The target is a DUF1559 domain-containing protein.

Target sequence: MKRSARKNRKWQLAFSLTEMMAVTAIVTSIPAAQYSRAKQKATQLQCQQNLQQIGKSIVMYQMGEGKYPEAVFYPDRPFEDDKSIAKILDDSGAGIPREMWQCPAAPDAIRKLGLTFIYNDKFAGRRSLPRPEKAWLLIELNCVSAKVPPPHPQGYNILFADGHVIASKHLPPSITAKQKAQIKDIRQRIEKQRLASLSGPKATSSPVPCLHAHPHG

Starting minibinder sequence: MSNKERLIAPVNEIEDAATAALKEKYKKIKKDNSKDKKEELKELFKDYKEFFKLSLDFRSYMRKASKGKIDKDEVKSFLERIVELAEKIIN

Backbone model:
């Protein structure tokens, strides 16, 4: 009878009145609070959220197309190559804004390559996976070189085929011979980009400062 | 919990619920073997793509707005639309 009296419980599940008031208070305070936050935690949260959104796009793609994206481990031109994970998702209508493909904590040399993640091309074109919660799909590119520290205190963000994200200091166990060769090539691309930035204005001398470069105990 | 985390957490829950609903409806439609299932799946993915894009737009807005003033009416509008689209997917 009354439109407001028998509202579906959907609104109660999504937001309570108290939660809406809390959202308003949080929104009015966000600019001041964000500036005072520790950069590492804010950056880690942003990277995890970006990967979670990419994960939802991949899940949507896999369900709609019947297979995981037929993308390469790491593309030569991330936003142009037909076999780039970013291009494939964009062409399917599940595109991710380019800034979300970049971890804010990644070194400039890695960010300038375009994507700060590698894709597990071992699963390219697979229709389904038996244990998707154990099958890594994306990991932060920092992992390819011991000379590049993990971007976060808890290590590398890893996206799994079921869409969840974790941080881990350990690399995934299954690396193919093809992927090992591609890692070598990617290391050379990162170093070339780092050297190119040193010849430009205001180069940051090293992505791995001496303060953190040697065993700490 | 930080103020930013309090704002994002409800959206994450809504997204997870809509994604779970998508997966459940996908399995149900696939099992049915109906000759209509291709069109039914097309509508389901259309609804979810609209929801997903709106969620990305909200996150992009919040990222940009953290560098300046937040318009609370805009945030409320985003959240109401997100909930409305999620309910369409869940039901």
């Amino acid at each position: 009878m009354k439109r407001s009296a028998r509202k579906n419980r959907k609104w109660q599940l999504a937001f309570s009145l108290t939660e809406m008031m809390a959202v308003t208070a949080i929104v009015t305070s966000i600019p001041a609070a964000q500036y005072s936050r520790a950069k590492q935690k804010a950056t880690q949260l942003q990277c995890q959220q970006n990967l979670q959104q990419i994960g939802k796009s991949i899940v949507m793609y896999q369900m709609g197309e019947g297979k995981y994206p037929e993308a390469v481990f790491y593309p030569d031109r991330p936003f142009e190559d037909d076999k780039s994970i970013a291009k494939i998702l964009d062409d399917s209508g599940a595109g991710i804004p380019r800034e979300m493909w970049q971890c804010p904590a990644a070194p400039d040399a890695i960010r300038k390559l375009g994507l700060t993640f590698i894709y597990n091309d071992k699963f390219a074109g697979r229709r389904s996976l038996p244990r998707p919660e154990k099958a890594w799909l994306l990991i932060e590119l920092n992992c390819v070189s011991a000379k590049v520290p993990p971007p976060h205190p808890q290590g590398y963000n890893i996206l799994f085929a079921d869409g969840h994200v974790i941080a881990s200091k350990h690399l995934p166990p299954s690396i193919t011979a093809k992927q090992k060769a591609q890692i070598k090539d990617i290391r050379q691309r990162i170093e070339k980009q780092r050297l190119a930035s040193l010849s430009g204005p205001k180069a940051t001398s090293s992505p791995v400062p001496c303060l953190h470069a040697h065993p700490h105990g | 919990m930080s103020n930013k985390e309090r704002l994002i957490a409800p959206v994450n829950e809504i997204e997870d619920a809509a994604t779970a609903a998508l997966k459940e409806k996908y399995k149900k439609i696939k099992k049915d073997n109906s000759k209509d299932k291709k069109e039914e799946l097309k509508e389901l993915f259309k609804d979810y793509k609209e929801f997903f894009k709106l969620s990305l737009d909200f996150r992009s807005y919040m990222r940009k707005a953290s560098k300046g003033k937040i318009d609370k009416d805009e945030v409320k509008s985003f959240l109401e639309r997100i909930v409305e689209l999620a309910e369409k997917i869940i039901n």

All structures and binding effects described here are computed predictions, not measurements.

## Mutant 1

Is the swap L22F likely to make the binder stickier toward the target?

Result: No, likely less sticky. In helix 1 of the binder, L22 rests against target M63. With F22, the complex cannot be modelled reliably, perhaps because the larger, rigid ring fits poorly there. The starting design remains the parent sequence, the best so far and the basis for the next mutant.

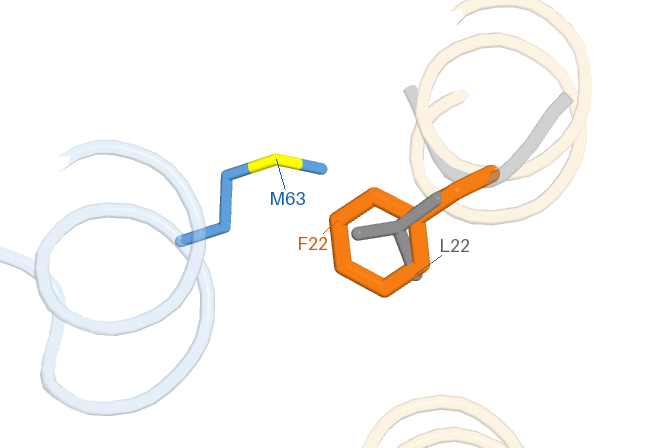
Binder swap L22F beside target M63, with the old side chain gray, the new one orange and the target's residues blue. Throughout, dashed lines are the polar contacts of just the one model drawn; the text counts only contacts that most of the models share.

## Mutant 2

Are I14L, L22F, L56N and E87D together a favorable change for binding?

Result: No, they are predicted to be unfavorable. In the parent sequence, I14 grazes target F15, L22 meets target M63, L56 lies against target Q53, I96 and M100, and E87 touches target K10. The mutant has no dependable placement. L22F is harmful alone and may account for the setback, so the other swaps cannot be judged. None is kept.

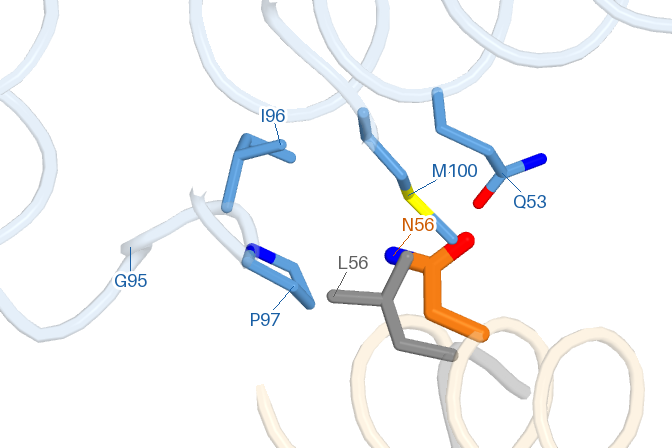
Binder swap L56N with target Q53, I96, P97 and M100.

## Mutant 3

If the binder carried F52M, would its binding get stronger?

Result: No, it is expected to weaken instead. From helix 2, binder F52 nestles among target Q53, K56, S57, M60 and I96. The mutant's position is uncertain, but a flexible methionine plausibly covers this patch less well than a broad aromatic ring. F52 stays.

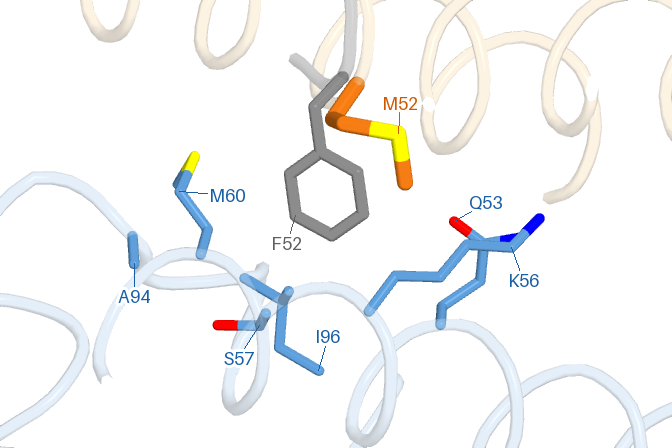
Binder swap F52M among target Q53, K56, S57, M60 and I96.

## Mutant 4

True or false: S2T, N3Q, K23M and Y26L would boost the binder's affinity.

Result: False; predicted affinity goes down. Binder S2 and N3 make little contact, whereas K23 and Y26 in helix 1 both lean on target M63. Y26 also hydrogen-bonds to that residue's backbone, which a leucine side chain cannot do. That loss may matter, but the mutant yields no trustworthy structure to check. The parent sequence stands.

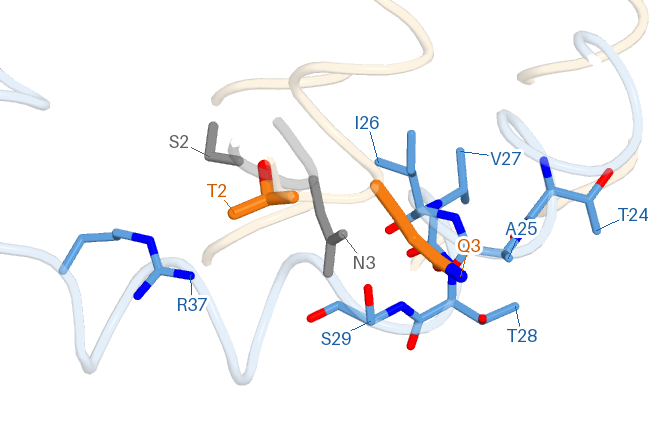
Binder swaps N3Q and S2T near target I26, V27 and S29.

## Mutant 5

Is the pair R6S and F52Q bad news for binding?

Result: Yes, the prediction is bad news. Binder R6 only brushes target I26, while F52 covers the patch around target M60 and I96. No clear binding arrangement emerges. Given Mutant 3, trading the ring for a polar amide is the likelier cause, though R6S may contribute. Both are dropped.

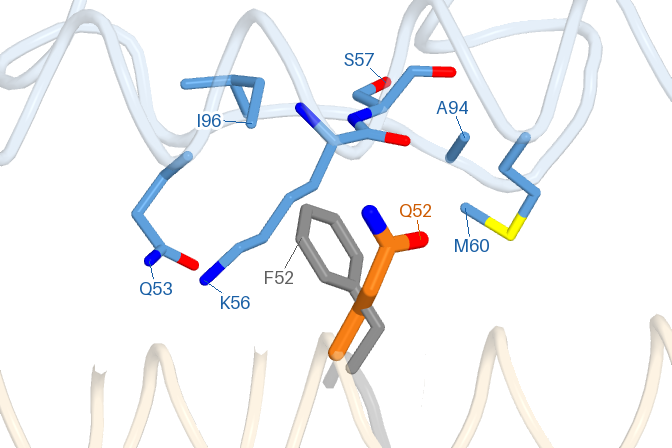
Binder swap F52Q with target Q53, K56, S57, M60 and I96.

## Mutant 6

Does the binder bind the target better with Y48D and G68W?

Result: No, computed binding is worse. Binder Y48 in helix 2 sits against target M60, and the binder's loop residue G68 skims target P31. The mutant cannot be placed with confidence. Aspartate would put a charge beside a greasy methionine, and tryptophan could strain the loop, so either might be responsible. Neither is kept.

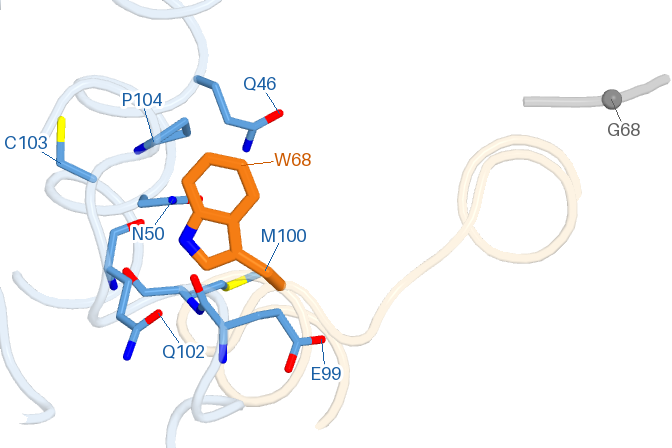
Binder swap G68W with target Q46, N50, E99 and M100.

## Mutant 7

Is F45I likely to make the binder stickier?

Result: Yes, likely stickier. In helix 2, binder I45 meets target M63 and G64, as phenylalanine does. The binder shifts, and its K23 gains a hydrogen bond to the backbone of target D162. Meanwhile, binder E5 loses its salt bridge to target K41, and binder L56 and R63 lose their packing against target I96 and Q46, respectively.

The smaller, branched side chain may allow a better seating, although the contacts alone do not explain the gain. This mutant becomes the parent sequence.

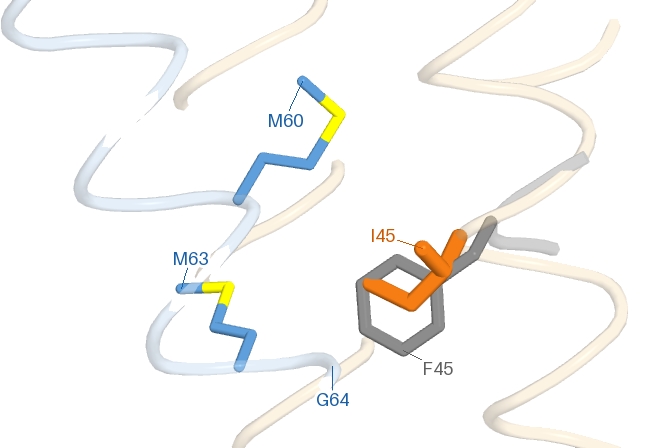
Binder swap F45I beside target M60, M63 and G64.

## Mutant 8

Would you call T19R with K23R a favorable change?

Result: No, it is predicted to be strongly unfavorable. In helix 1, binder T19 lightly touches target K56, and binder K23 engages target M63 and the D162 backbone. R19 could crowd and repel the target's positive K56, while R23 could disturb the backbone bond. Without a reliable model, both ideas remain guesses. The parent sequence is unchanged.

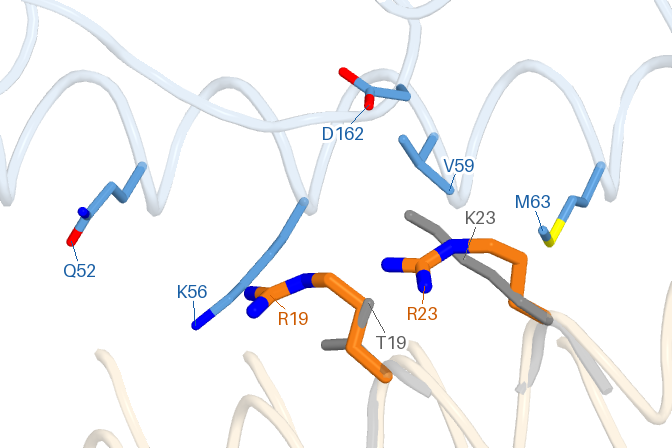
Binder swaps K23R and T19R with target K56, V59, M63 and D162.

## Mutant 9

If the binder carried K4Y, I45T, Y48M and F52A, would it bind more strongly?

Result: No, binding is expected to weaken greatly. Binder K4 hardly reaches target Q46, but binder I45, Y48 and F52 form a hydrophobic strip along helix 2, facing target M63, M60 and I96. The mutant finds no convincing fit, probably because that strip becomes smaller and more polar. All these swaps are discarded.

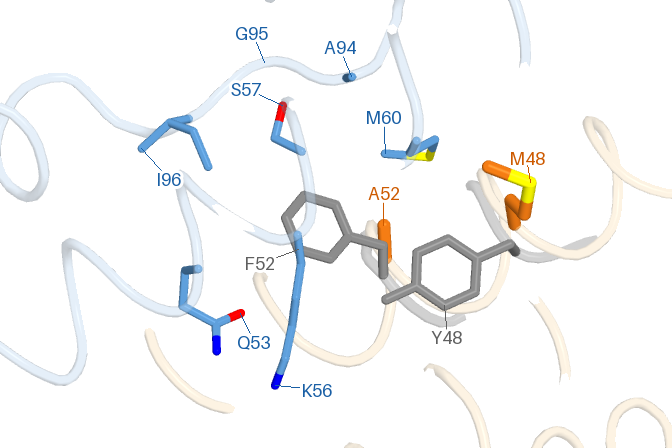
Binder swaps F52A and Y48M with target Q53, K56, M60 and I96.

## Mutant 10

True or false: E15N, L41R, R63N and G68S would raise affinity.

Result: False; predicted affinity falls sharply. Binder E15 hydrogen-bonds to target Q53 and forms a salt bridge with target K56, while binder R63 hydrogen-bonds to target N50. Binder L41 and G68 make little or no contact. Neutral N15 cannot keep the salt bridge, a plausible cost, but the mutant's contacts are unresolved and no swap is isolated. The parent sequence stays.

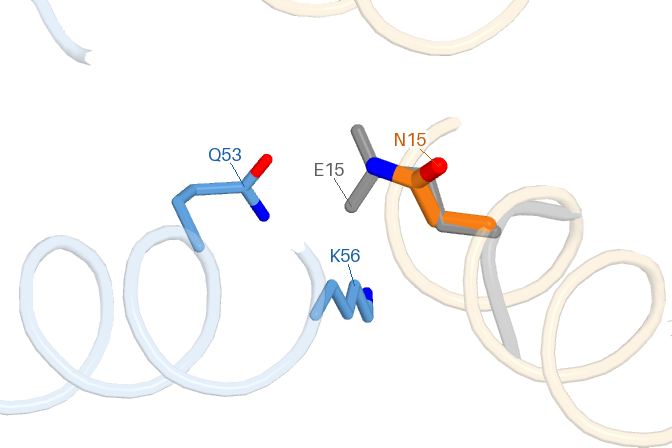
Binder swap E15N beside target Q53 and K56.

## Mutant 11

Are L41G and R63F bad news for binding?

Result: Yes, as modelled, they are bad news. The binder shifts, and its G41 loses leucine's faint contact with target M63. Binder F63 gives up arginine's hydrogen bond to target N50 and only grazes target Q46 and E99. A nonpolar ring may suit these polar neighbors poorly, and glycine may loosen helix 2. Neither is carried forward.

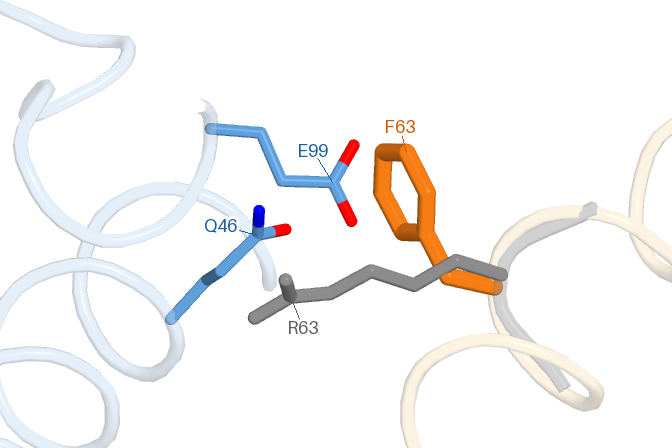
Binder swap R63F near target Q46 and E99.

## Mutant 12

Does the binder bind better with A17E and L56N?

Result: Yes, predicted binding is far better. Binder A17 has no steady partner, but E17 forms a salt bridge with target R9. Binder N56 keeps leucine's contacts with target P97 and M100, and its amide now hydrogen-bonds to target Q53. As the binder resettles, its S60 and K64 gain a hydrogen bond and a salt bridge, respectively, to target E99. Binder R63 again meets target Q46, while binder K23 lets go of target D162.

Better polar pairing probably explains the gain, though neither swap can claim it alone. L56N also appears in Mutant 2, so a losing combination need not rule out each member. Both swaps enter the parent sequence.

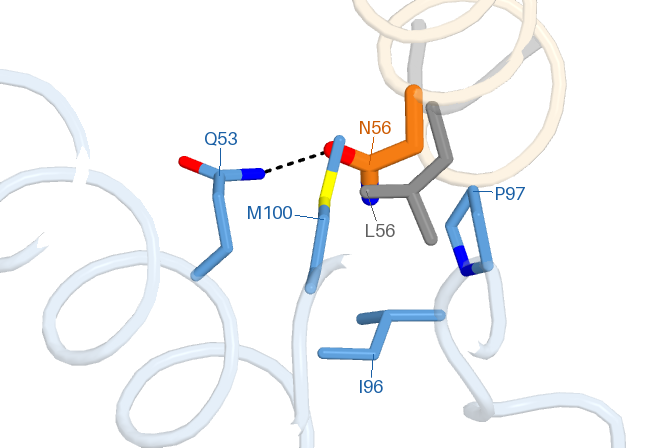
Binder swap L56N among target Q53, I96, P97 and M100.

## Mutant 13

Are E5K, P10T, L22V and I70L likely to make the binder stickier?

Result: No, likely less sticky. Binder T10 loses proline's contacts with target L17 and M21, and the shorter binder V22 scarcely reaches target M63. Binder K5 loses a glancing contact with target Q49, and binder position 70 has no steady partner either way. The bonds from binder R63 to target N50 and binder K64 to target E99 also disappear. These losses may add up, and the parent sequence is retained.

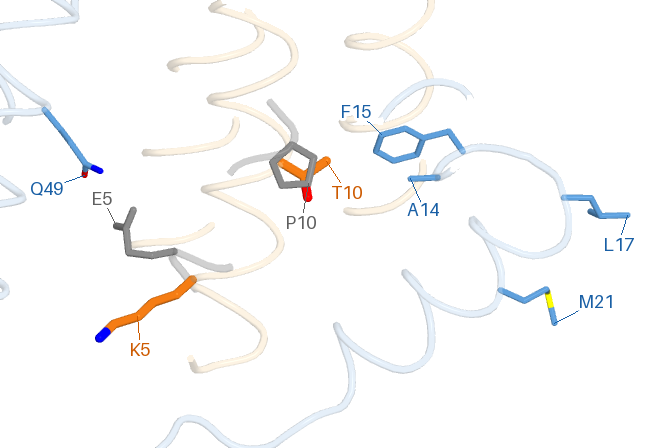
Binder swaps P10T and E5K with target F15, L17, M21 and Q49.

## Mutant 14

Is N12H with E15D a favorable change?

Result: Yes, it is computed to be favorable. Binder N12 hydrogen-bonds to target Q49, whereas H12 both bonds to and rests against target Q52. Binder D15 preserves the hydrogen bond to target Q53 and the salt bridge to target K56, suggesting that a shorter acid suffices. A shift brings binder L7 against target V23 and binder T19 against target K56, and restores the bond from binder K23 to target D162. Both swaps are kept.

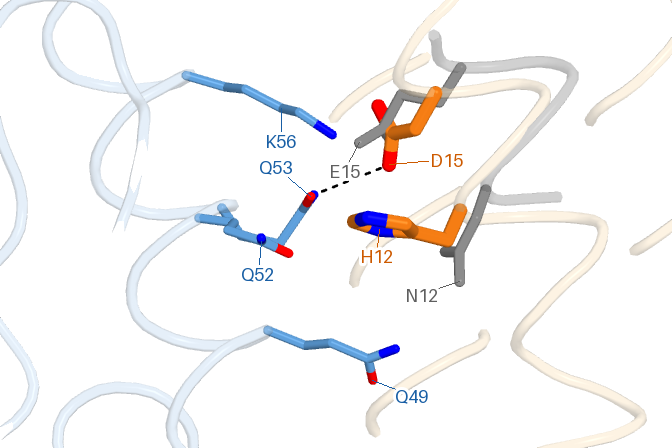
Binder swaps E15D and N12H with target Q49, Q52, Q53 and K56.

## Mutant 15

If the binder carried P10G, E43K, R63H and K67D, would its binding strengthen?

Result: Yes, it is expected to get stronger. Binder P10, now against target F15, gives way to a glycine that just brushes target M20. Binder H63 still meets target Q46 but lacks arginine's hydrogen bonds to target Q49 and N50. Binder position 43 remains unpartnered, and binder D67 gains a light touch on target A32.

The binder moves: its N3 trades target I30 for V23 and V27, its R6 reaches target V23, and its K72 leaves target T24. This mixed exchange does not clearly explain the improvement. All four swaps join the parent sequence.

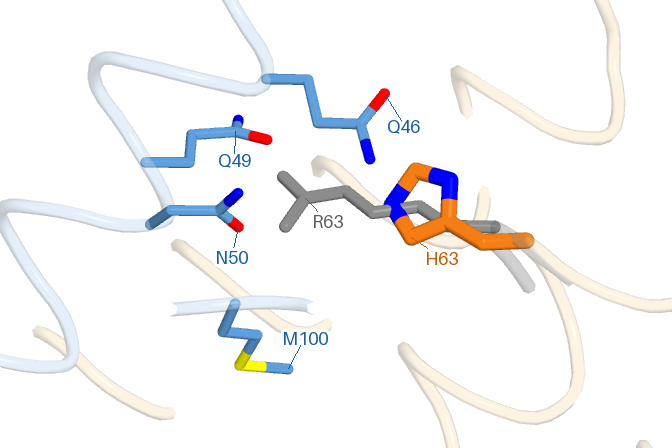
Binder swap R63H with target Q46, Q49, N50 and M100.

## Mutant 16

True or false: D32K and S60V would boost affinity.

Result: False; predicted affinity stays about level. Binder loop position 32 has no steady contact before or after. In helix 2, binder V60 replaces serine's hydrogen bond to target E99 with packing against target P97, E99 and M100. A shift costs binder N3 its contacts with target I26 and V27, and binder R6 its contact with target V23. Gains and losses may cancel, and neither swap is kept.

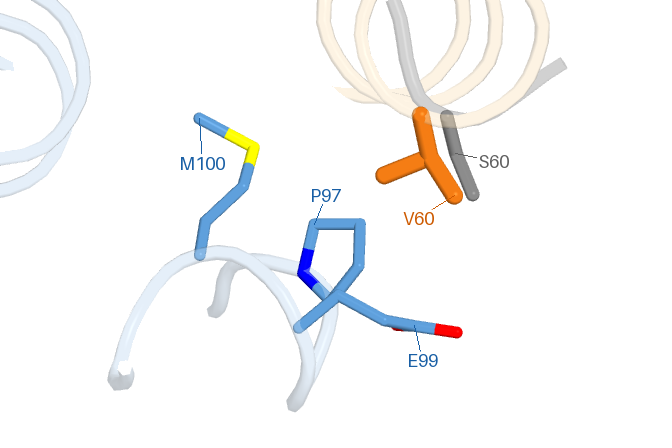
Binder swap S60V beside target P97, E99 and M100.

## What the predictions favor

The best design is Mutant 15, carrying P10G, N12H, E15D, A17E, E43K, F45I, L56N, R63H and K67D. It is predicted to bind far better than the start, with a confidently modelled interface.

Final sequence: MSNKERLIAGVHEIDDEATAALKEKYKKIKKDNSKDKKEELKKLIKDYKEFFKLSNDFRSYMHKASDGKIDKDEVKSFLERIVELAEKIIN

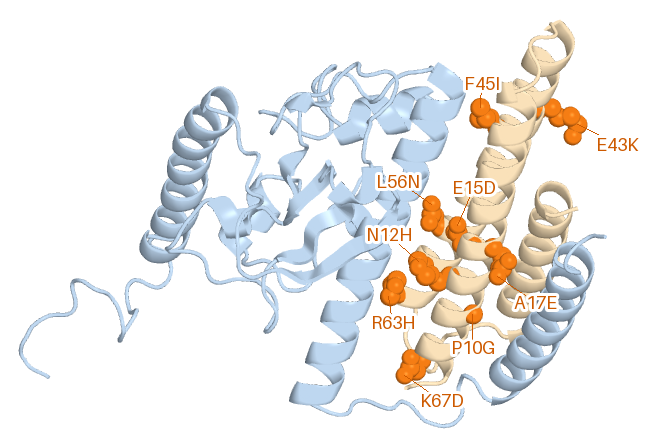
The final complex, with the target pale blue, the binder pale orange and side chains that differ from the start as orange spheres.

The predictions favor a hydrophobic center: aromatic binder F52 against target M60 and I96, binder Y48 on target M60, and aliphatic binder L22 and I45, joined by K23 and Y26, around target M63. Binder L7, I14, L79 and V83 add nonpolar contacts along the target's N-terminal region.

Around this center, they favor matched polar partners, although the evidence comes from combined swaps. Acids at binder positions 15 and 16 pair with target K56, and those at 17 and 24 with target R9. Binder H12 and N56 hydrogen-bond to target Q52 and Q53, respectively. Binder position 60 appears to accept serine or valine.

The clearest things to avoid in the binder are phenylalanine at 22 or 45 and loss of the ring at 52. More tentatively, the predictions discourage removing the charge at 15, placing arginine at 19, or putting small polar side chains at 45 and 48.